Engineer: The target is a YCII-related domain-containing protein from a Chloroflexota bacterium: MTTASDPVEAETNQYIYHFAPVRDGFDPESMTPQEVAAAEHHYAYLKAATERGQVLLAGRSLDGDGPALVIIEAESADAARGFMENDPFVAEGVMRASLHPFRAALVRAAD

The starting design is an 82-residue minibinder: SRRVIRIYVIAWYDDDNYLRYKMAIIYIEVDEDEEVSEEELRRLGEETARELEEELRREGKRLRKTNIHIEDDDGEVVVEAQ

A model of the two together, with the target as the first chain:
Amino acid sequence: MTTASDPVEAETNQYIYHFAPVRDGFDPESMTPQEVAAAEHHYAYLKAATERGQVLLAGRSLDGDGPALVIIEAESADAARGFMENDPFVAEGVMRASLHPFRAALVRAAD
Amino acid sequence: SRRVIRIYVIAWYDDDNYLRYKMAIIYIEVDEDEEVSEEELRRLGEETARELEEELRREGKRLRKTNIHIEDDDGEVVVEAQ
Repeated sequence: MTTASDPVEAETNQYIYHFAPVRDGFDPESMTPQEVAAAEHHYAYLKAATERGQVLLAGRSLDGDGPALVIIEAESADAARGFMENDPFVAEGVMRASLHPFRAALVRAAD
Repeated sequence: SRRVIRIYVIAWYDDDNYLRYKMAIIYIEVDEDEEVSEEELRRLGEETARELEEELRREGKRLRKTNIHIEDDDGEVVVEAQ
């Protein structure tokens, strides 16, 4: 039996993916020109998706060690994987990414 | 036979608490055996950097830094500057 607290959330269309750099020497403050181009394409990709409501949250850790992640809504795992694979950071070979089904269990109310 | 030198000028700016980048790329086609001075390449990169920075300032962007990165046809770094 699923817990009573999350029967709707167990069937959510939410997915999370997170990044790891392909290049061992990757540094967001000292990127190659290819990495810079991919980063700008990635920003535009996520900005457009956020504006249409598909990206629920995108963020990165600021200390260089923690994760960068994207939380999306998608019709299926296959659709979510397509979105992740089309992310320019992944498509242009700067980042590896891993996709997981996700549930936003607690979210602060917007002001 | 010809070879191409690539000058990348990368300007970094703040946009509503998000670090953004704008990049200009200049391709210089020369004869394969032609010697091109690093000083001349740096000078062209610096001119391009000034043009890019001026464009961003006209757009109201808050600049942080500009990098010049120059590669030869093999991808070897010829010039790297800030």

How does it sit?

Analyst: Three binder strands face the target's helices and a loop. Binder Tyr8, Ile10, Met23 and His69 gather around target Pro33, while binder Trp12 and Lys65 meet target Glu29. Binder Tyr18, Arg20 and Tyr21 cover the target's stretch from Val36 to Tyr43. All structures and outcomes here are computed by a prediction model, with nothing measured in a lab.

Engineer: Binder Trp12 rests against target Glu29. What does Trp12Tyr do?

Analyst: It is predicted to strengthen binding greatly and becomes the running best. Tyr12 keeps that contact and adds a hydrogen bond to the backbone of target Met31, probably because its hydroxyl suits the loop's exposed polar groups.

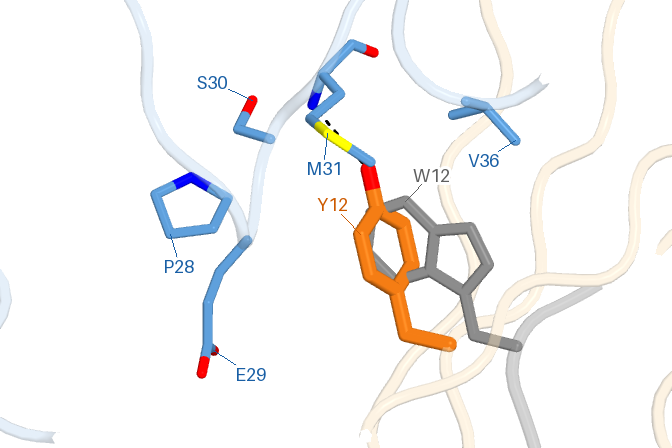
Trp12Tyr beside target Glu29 and Met31, with the old side chain gray, the new one orange and target residues blue. Only one of the repeated predictions is pictured each time, with dashes for its possible hydrogen bonds; a bond that most other predictions lack is treated as absent in the text.

Engineer: And Ile10Tyr/Arg20Met? Ile10 touches target Pro33 and Val36, while Arg20 lies against target Tyr43 and forms a salt bridge with Glu40.

Analyst: The variant scores far below the running best and cannot be placed reliably. Crowding by the tyrosine or loss of the charge pair could be responsible.

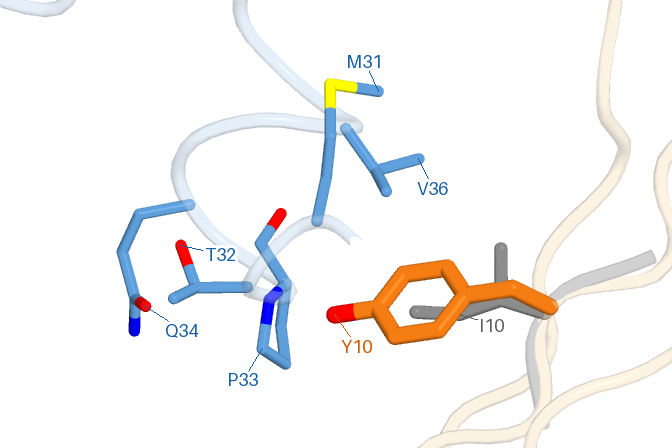
Ile10Tyr overlaid on the earlier pose, near target Pro33 and Val36.

Engineer: Tyr12Gln/Tyr18Phe replaces the tyrosine bonded to target Met31 and the one against target Tyr43. What happens?

Analyst: It scores about level, so neither substitution is kept. Phe18 still meets Tyr43, and Gln12 hydrogen-bonds to the backbone of target Pro28. One loop bond may replace another, though binder Leu19 and Asn67 also gain contacts.

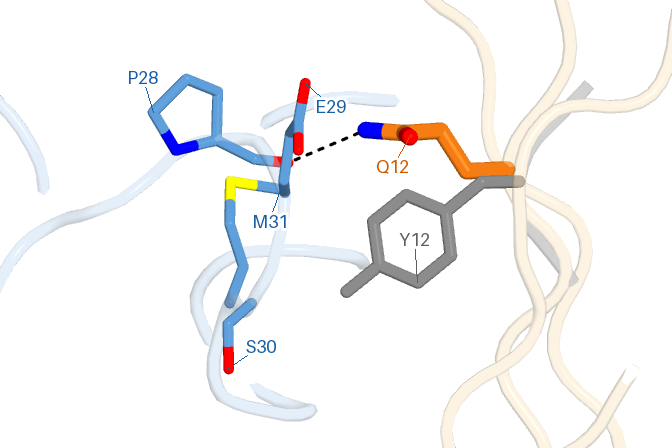
Tyr12Gln beside the target loop from Pro28 to Met31.

Engineer: Binder Glu71 has no consistent target contact. How does Glu71Tyr fare?

Analyst: It is expected to hurt badly. No dependable binding arrangement emerges, and the contacts do not explain why.

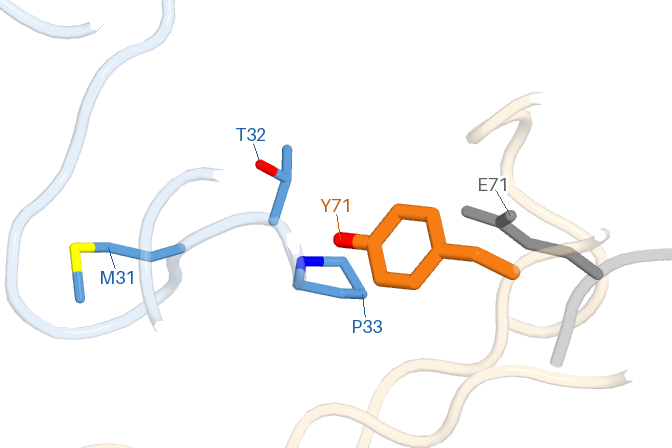
Glu71Tyr overlaid on the earlier pose, near target Met31, Thr32 and Pro33.

Engineer: What about Tyr8Pro/Arg64Met? Tyr8 leans on target Pro33, and Arg64 pairs with target Glu29 while sitting near the like-charged target Arg60.

Analyst: The modelled interaction gets much weaker, and the placement becomes uncertain. Proline tends to disrupt strands and methionine cannot form a salt bridge, so either could be at fault.

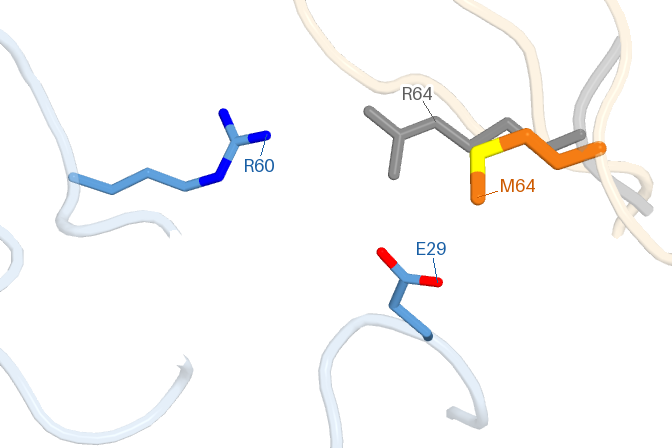
Arg64Met overlaid on the earlier pose, with target Glu29 and Arg60.

Engineer: Tyr12Phe/Arg64Ala changes two residues that meet target Glu29, the tyrosine also bonding to target Met31. Where does it land?

Analyst: It scores far below the running best, with no trustworthy pose. Removing both the hydroxyl and the charge plausibly loosens the hold on the loop, but this variant cannot separate their effects.

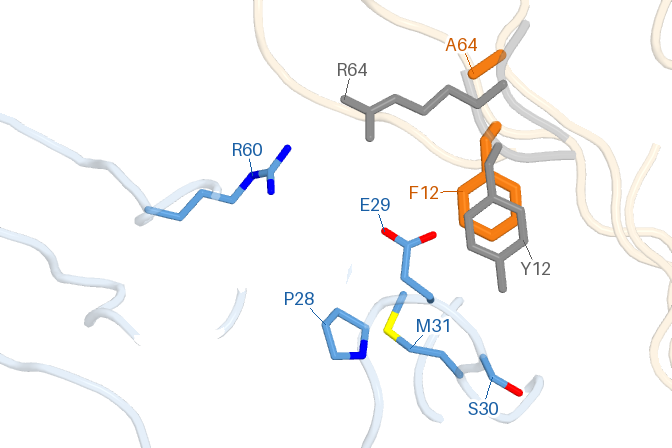
Tyr12Phe/Arg64Ala with target Glu29, Met31 and Arg60.

Engineer: Binder Lys65 lies along target Glu29 and hydrogen-bonds to its backbone. What does Lys65Ile do?

Analyst: It is predicted to weaken binding. Ile65 only grazes Glu29, probably because a short, branched hydrocarbon has neither lysine's reach nor its donor group.

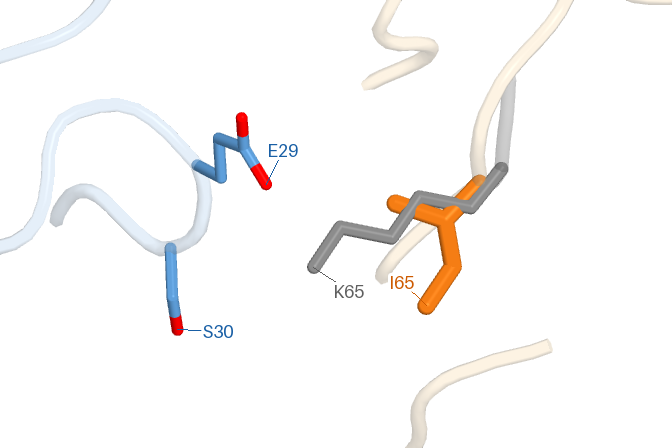
Lys65Ile beside target Glu29 and Ser30.

Engineer: And Asp73Glu, in a binder loop with no regular target contact?

Analyst: The prediction is essentially unchanged, and Asp73 stays. Glutamate keeps the charge and likewise finds no lasting partner.

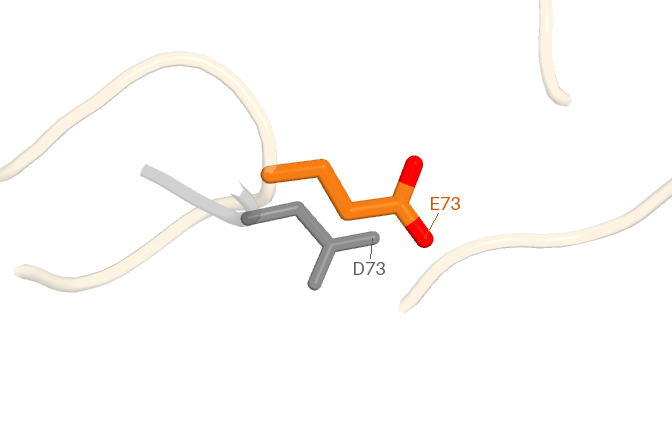
Asp73Glu, with no target residue close enough to draw.

Engineer: Arg20Met/Lys65Arg alters the residue paired with target Glu40 and the one bonded to target Glu29. What is the result?

Analyst: Predicted binding weakens sharply. Arg65 preserves the backbone bond and Met20 still touches target Tyr43, but the salt bridge disappears, and binder Tyr21 loses its hold on Glu40 too. That points toward Arg20Met, shared with an earlier large loss, although neither variant isolates it.

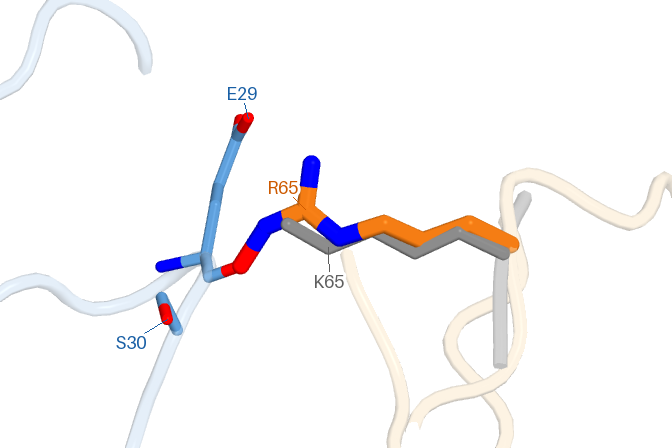
Lys65Arg beside target Glu29 and Ser30.

Engineer: Binder Met23 sits against target Pro33 and Val36. How does Met23Ser compare?

Analyst: It scores far below the running best, leaving the binder without a reliable placement. Small, polar serine probably cannot cover this hydrophobic patch as methionine does.

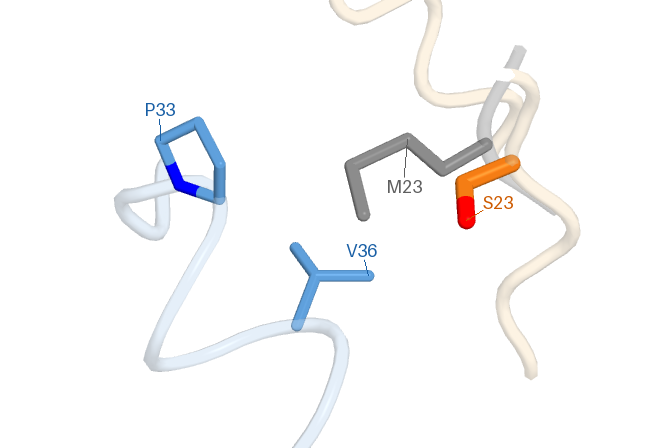
Met23Ser with target Pro33 and Val36.

Engineer: What about Tyr8Lys/Leu19Asp? Tyr8 contacts target Pro33, while Leu19 just brushes target Pro28 and Arg60.

Analyst: Together they are expected to hurt severely, and the pose is uncertain. Lysine may be a poor replacement for a ring against proline, and aspartate is generally unfavorable in strands. Either could matter.

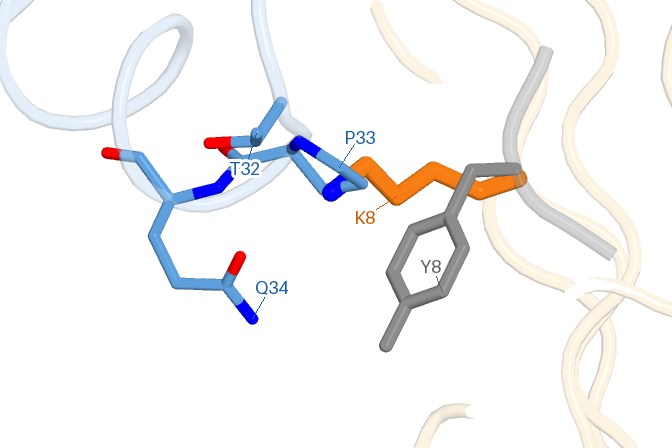
Tyr8Lys overlaid on the earlier pose, near target Thr32, Pro33 and Gln34.

Engineer: What does Tyr12Phe do alone, given that Tyr12 touches target Glu29 and bonds to target Met31?

Analyst: The modelled interaction gets weaker. The ring still meets Glu29, but the hydrogen bond is gone, and binder Arg20 loses its packing against target Glu40. A bond to the loop backbone seems to be what counts here, since tyrosine and glutamine make one while tryptophan and phenylalanine do not. The larger loss with Tyr12Phe/Arg64Ala suggests that Arg64 contributes too.

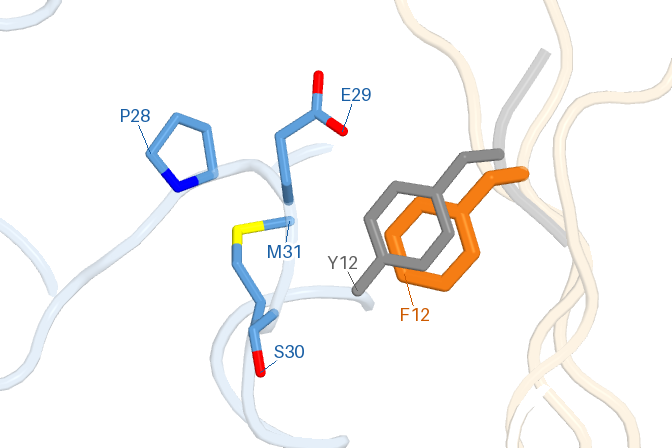
Tyr12Phe beside the target loop from Pro28 to Met31.

Engineer: How about Tyr21Arg/Leu63Val? Tyr21 lies across target Met31, Val36, Ala39 and Glu40, hydrogen-bonds to the backbone of target Pro28, and bonds to Glu40 through its own backbone. Leu63 has no steady partner on the target.

Analyst: This variant scores far above the running best, and both substitutions are carried forward. Arg21 keeps those bonds and all the packing except against Glu40, while Val63 stays off the interface. Binder Leu19 settles against target Arg60, and binder His69 leaves target Pro33. Arginine's flexible stem and positive tip may suit a hydrophobic patch flanked by glutamates, but the contacts do not clearly explain the gain, and neither substitution can take sole credit.

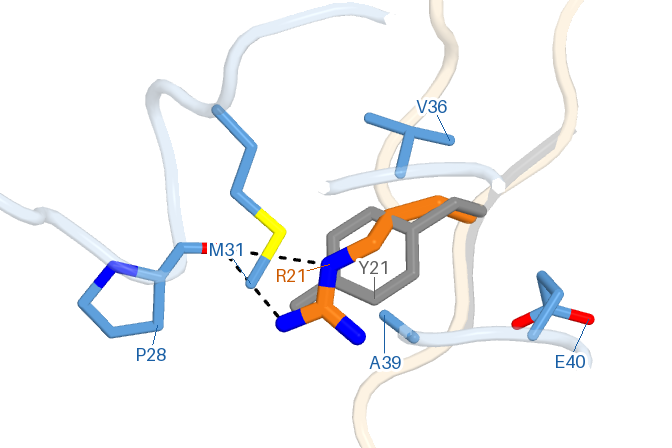
Tyr21Arg among target Pro28, Met31, Val36, Ala39 and Glu40.

Engineer: Arg6Glu/Thr48Ala changes a strand residue and a helix residue, neither in regular contact with the target. What follows?

Analyst: Predicted binding holds about steady, and the pair is not adopted. Neither new residue engages the target, although binder Asn67 and His69 pick up contacts with target Glu29 and Pro33, respectively.

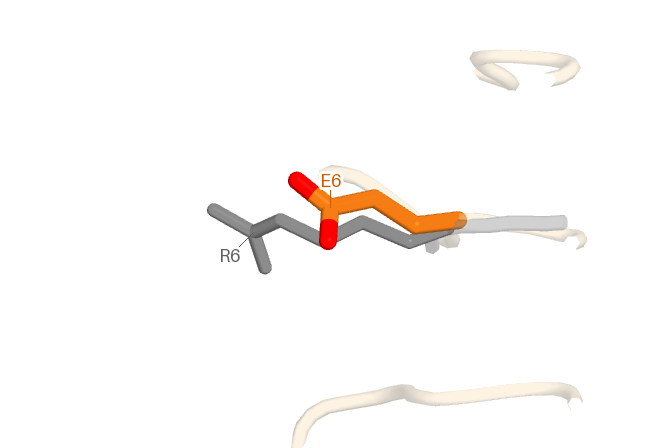
Arg6Glu, with no target residue within drawing range.

Engineer: Binder Glu71 still lacks a stable target contact. What does Glu71Tyr do in this running best?

Analyst: It is again predicted to weaken binding greatly. This time Tyr71 reaches target Pro33, so an added contact need not be a benefit. The bulky ring may disturb the fit around that proline, or the lost charge may matter.

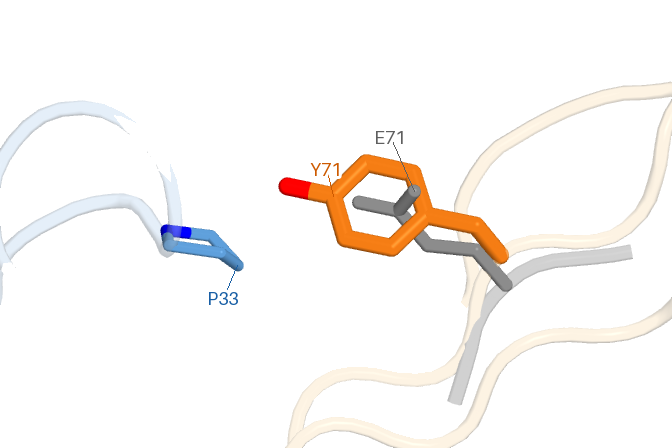
Glu71Tyr beside target Pro33.

Engineer: And Val30Ala, at a binder strand position that does not engage the target?

Analyst: It scores about the same and is not kept. Alanine also stays off the interface, which probably explains the tolerance.

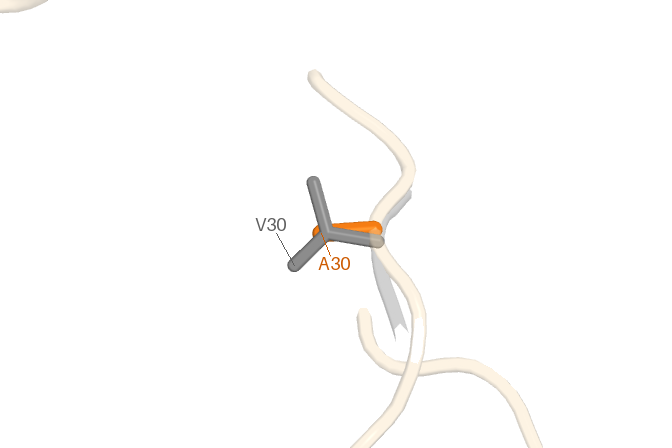
Val30Ala, with no target residue near enough to show.

Engineer: Arg2Glu reverses a binder charge that has no consistent target partner. Does it matter?

Analyst: The modelled interaction hardly changes, so Arg2 remains. Glu2 finds no partner either, and is presumably too distant for its charge to count.

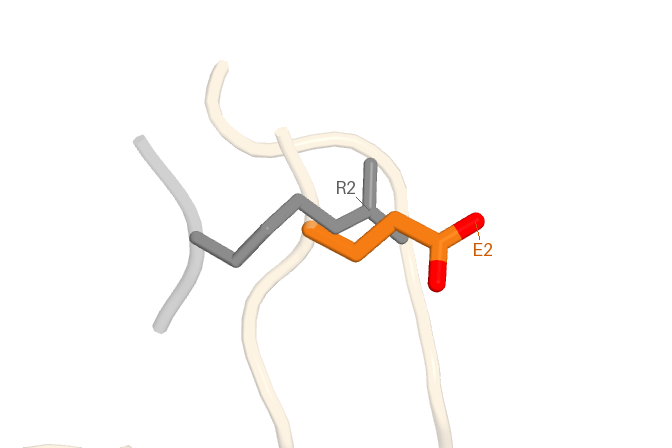
Arg2Glu, with no target residue close enough to appear.

Engineer: What about Glu71Tyr/Val78Ile, where neither original residue steadily touches the target?

Analyst: The pair is expected to hurt greatly, and no convincing pose is found. Glu71Tyr is the likely cause, since it produces a large loss alone.

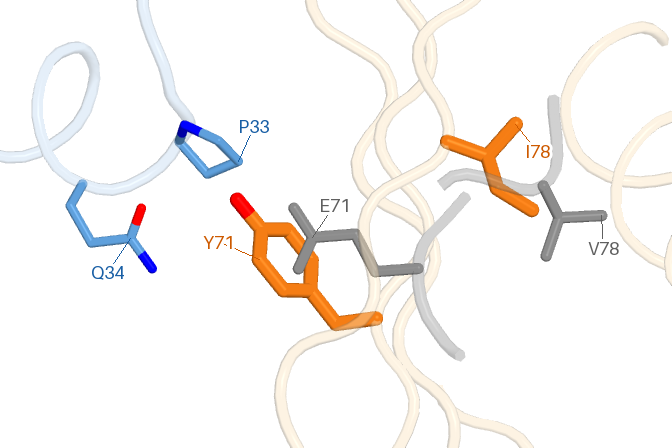
Glu71Tyr/Val78Ile overlaid on the earlier pose, near target Pro33 and Gln34.

Engineer: Which design is best overall?

Analyst: The one carrying Trp12Tyr/Tyr21Arg/Leu63Val, which scores far above the start and has a confidently predicted interface: SRRVIRIYVIAYYDDDNYLRRKMAIIYIEVDEDEEVSEEELRRLGEETARELEEELRREGKRVRKTNIHIEDDDGEVVVEAQ

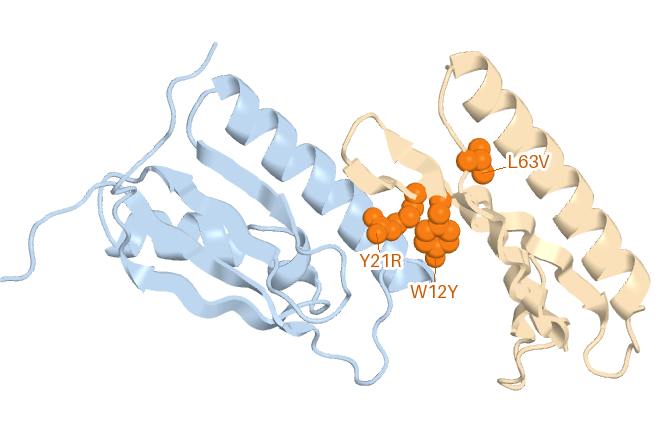
The final complex, with the target pale blue, the binder pale orange and the side chains of Trp12Tyr/Tyr21Arg/Leu63Val as orange spheres.

Engineer: What does this target want from a binder?

Analyst: Along the target loop from Pro28 to Met31, the predictions favor side chains that reach the backbone and donate hydrogen bonds, as binder Tyr12, Arg21 and Lys65 do. Arg21 also spans target Met31, Val36 and Ala39, though its advantage is seen only together with Val63.

Target Pro33 and Val36 appear to want hydrophobic cover, most clearly from binder Met23, with Tyr8 and Ile10 alongside. Target Tyr43 is met by an aromatic ring at binder position 18. Positive charges at binder positions 20 and 64 seem favored opposite target Glu40 and Glu29, although that evidence comes from paired substitutions.

The predictions argue against serine at binder position 23, tyrosine at 71, and side chains at 12 or 65 that give up the backbone bond. The substitutions at binder positions 2, 6, 30, 48 and 73, away from the interface, are tolerated but offer no predicted gain.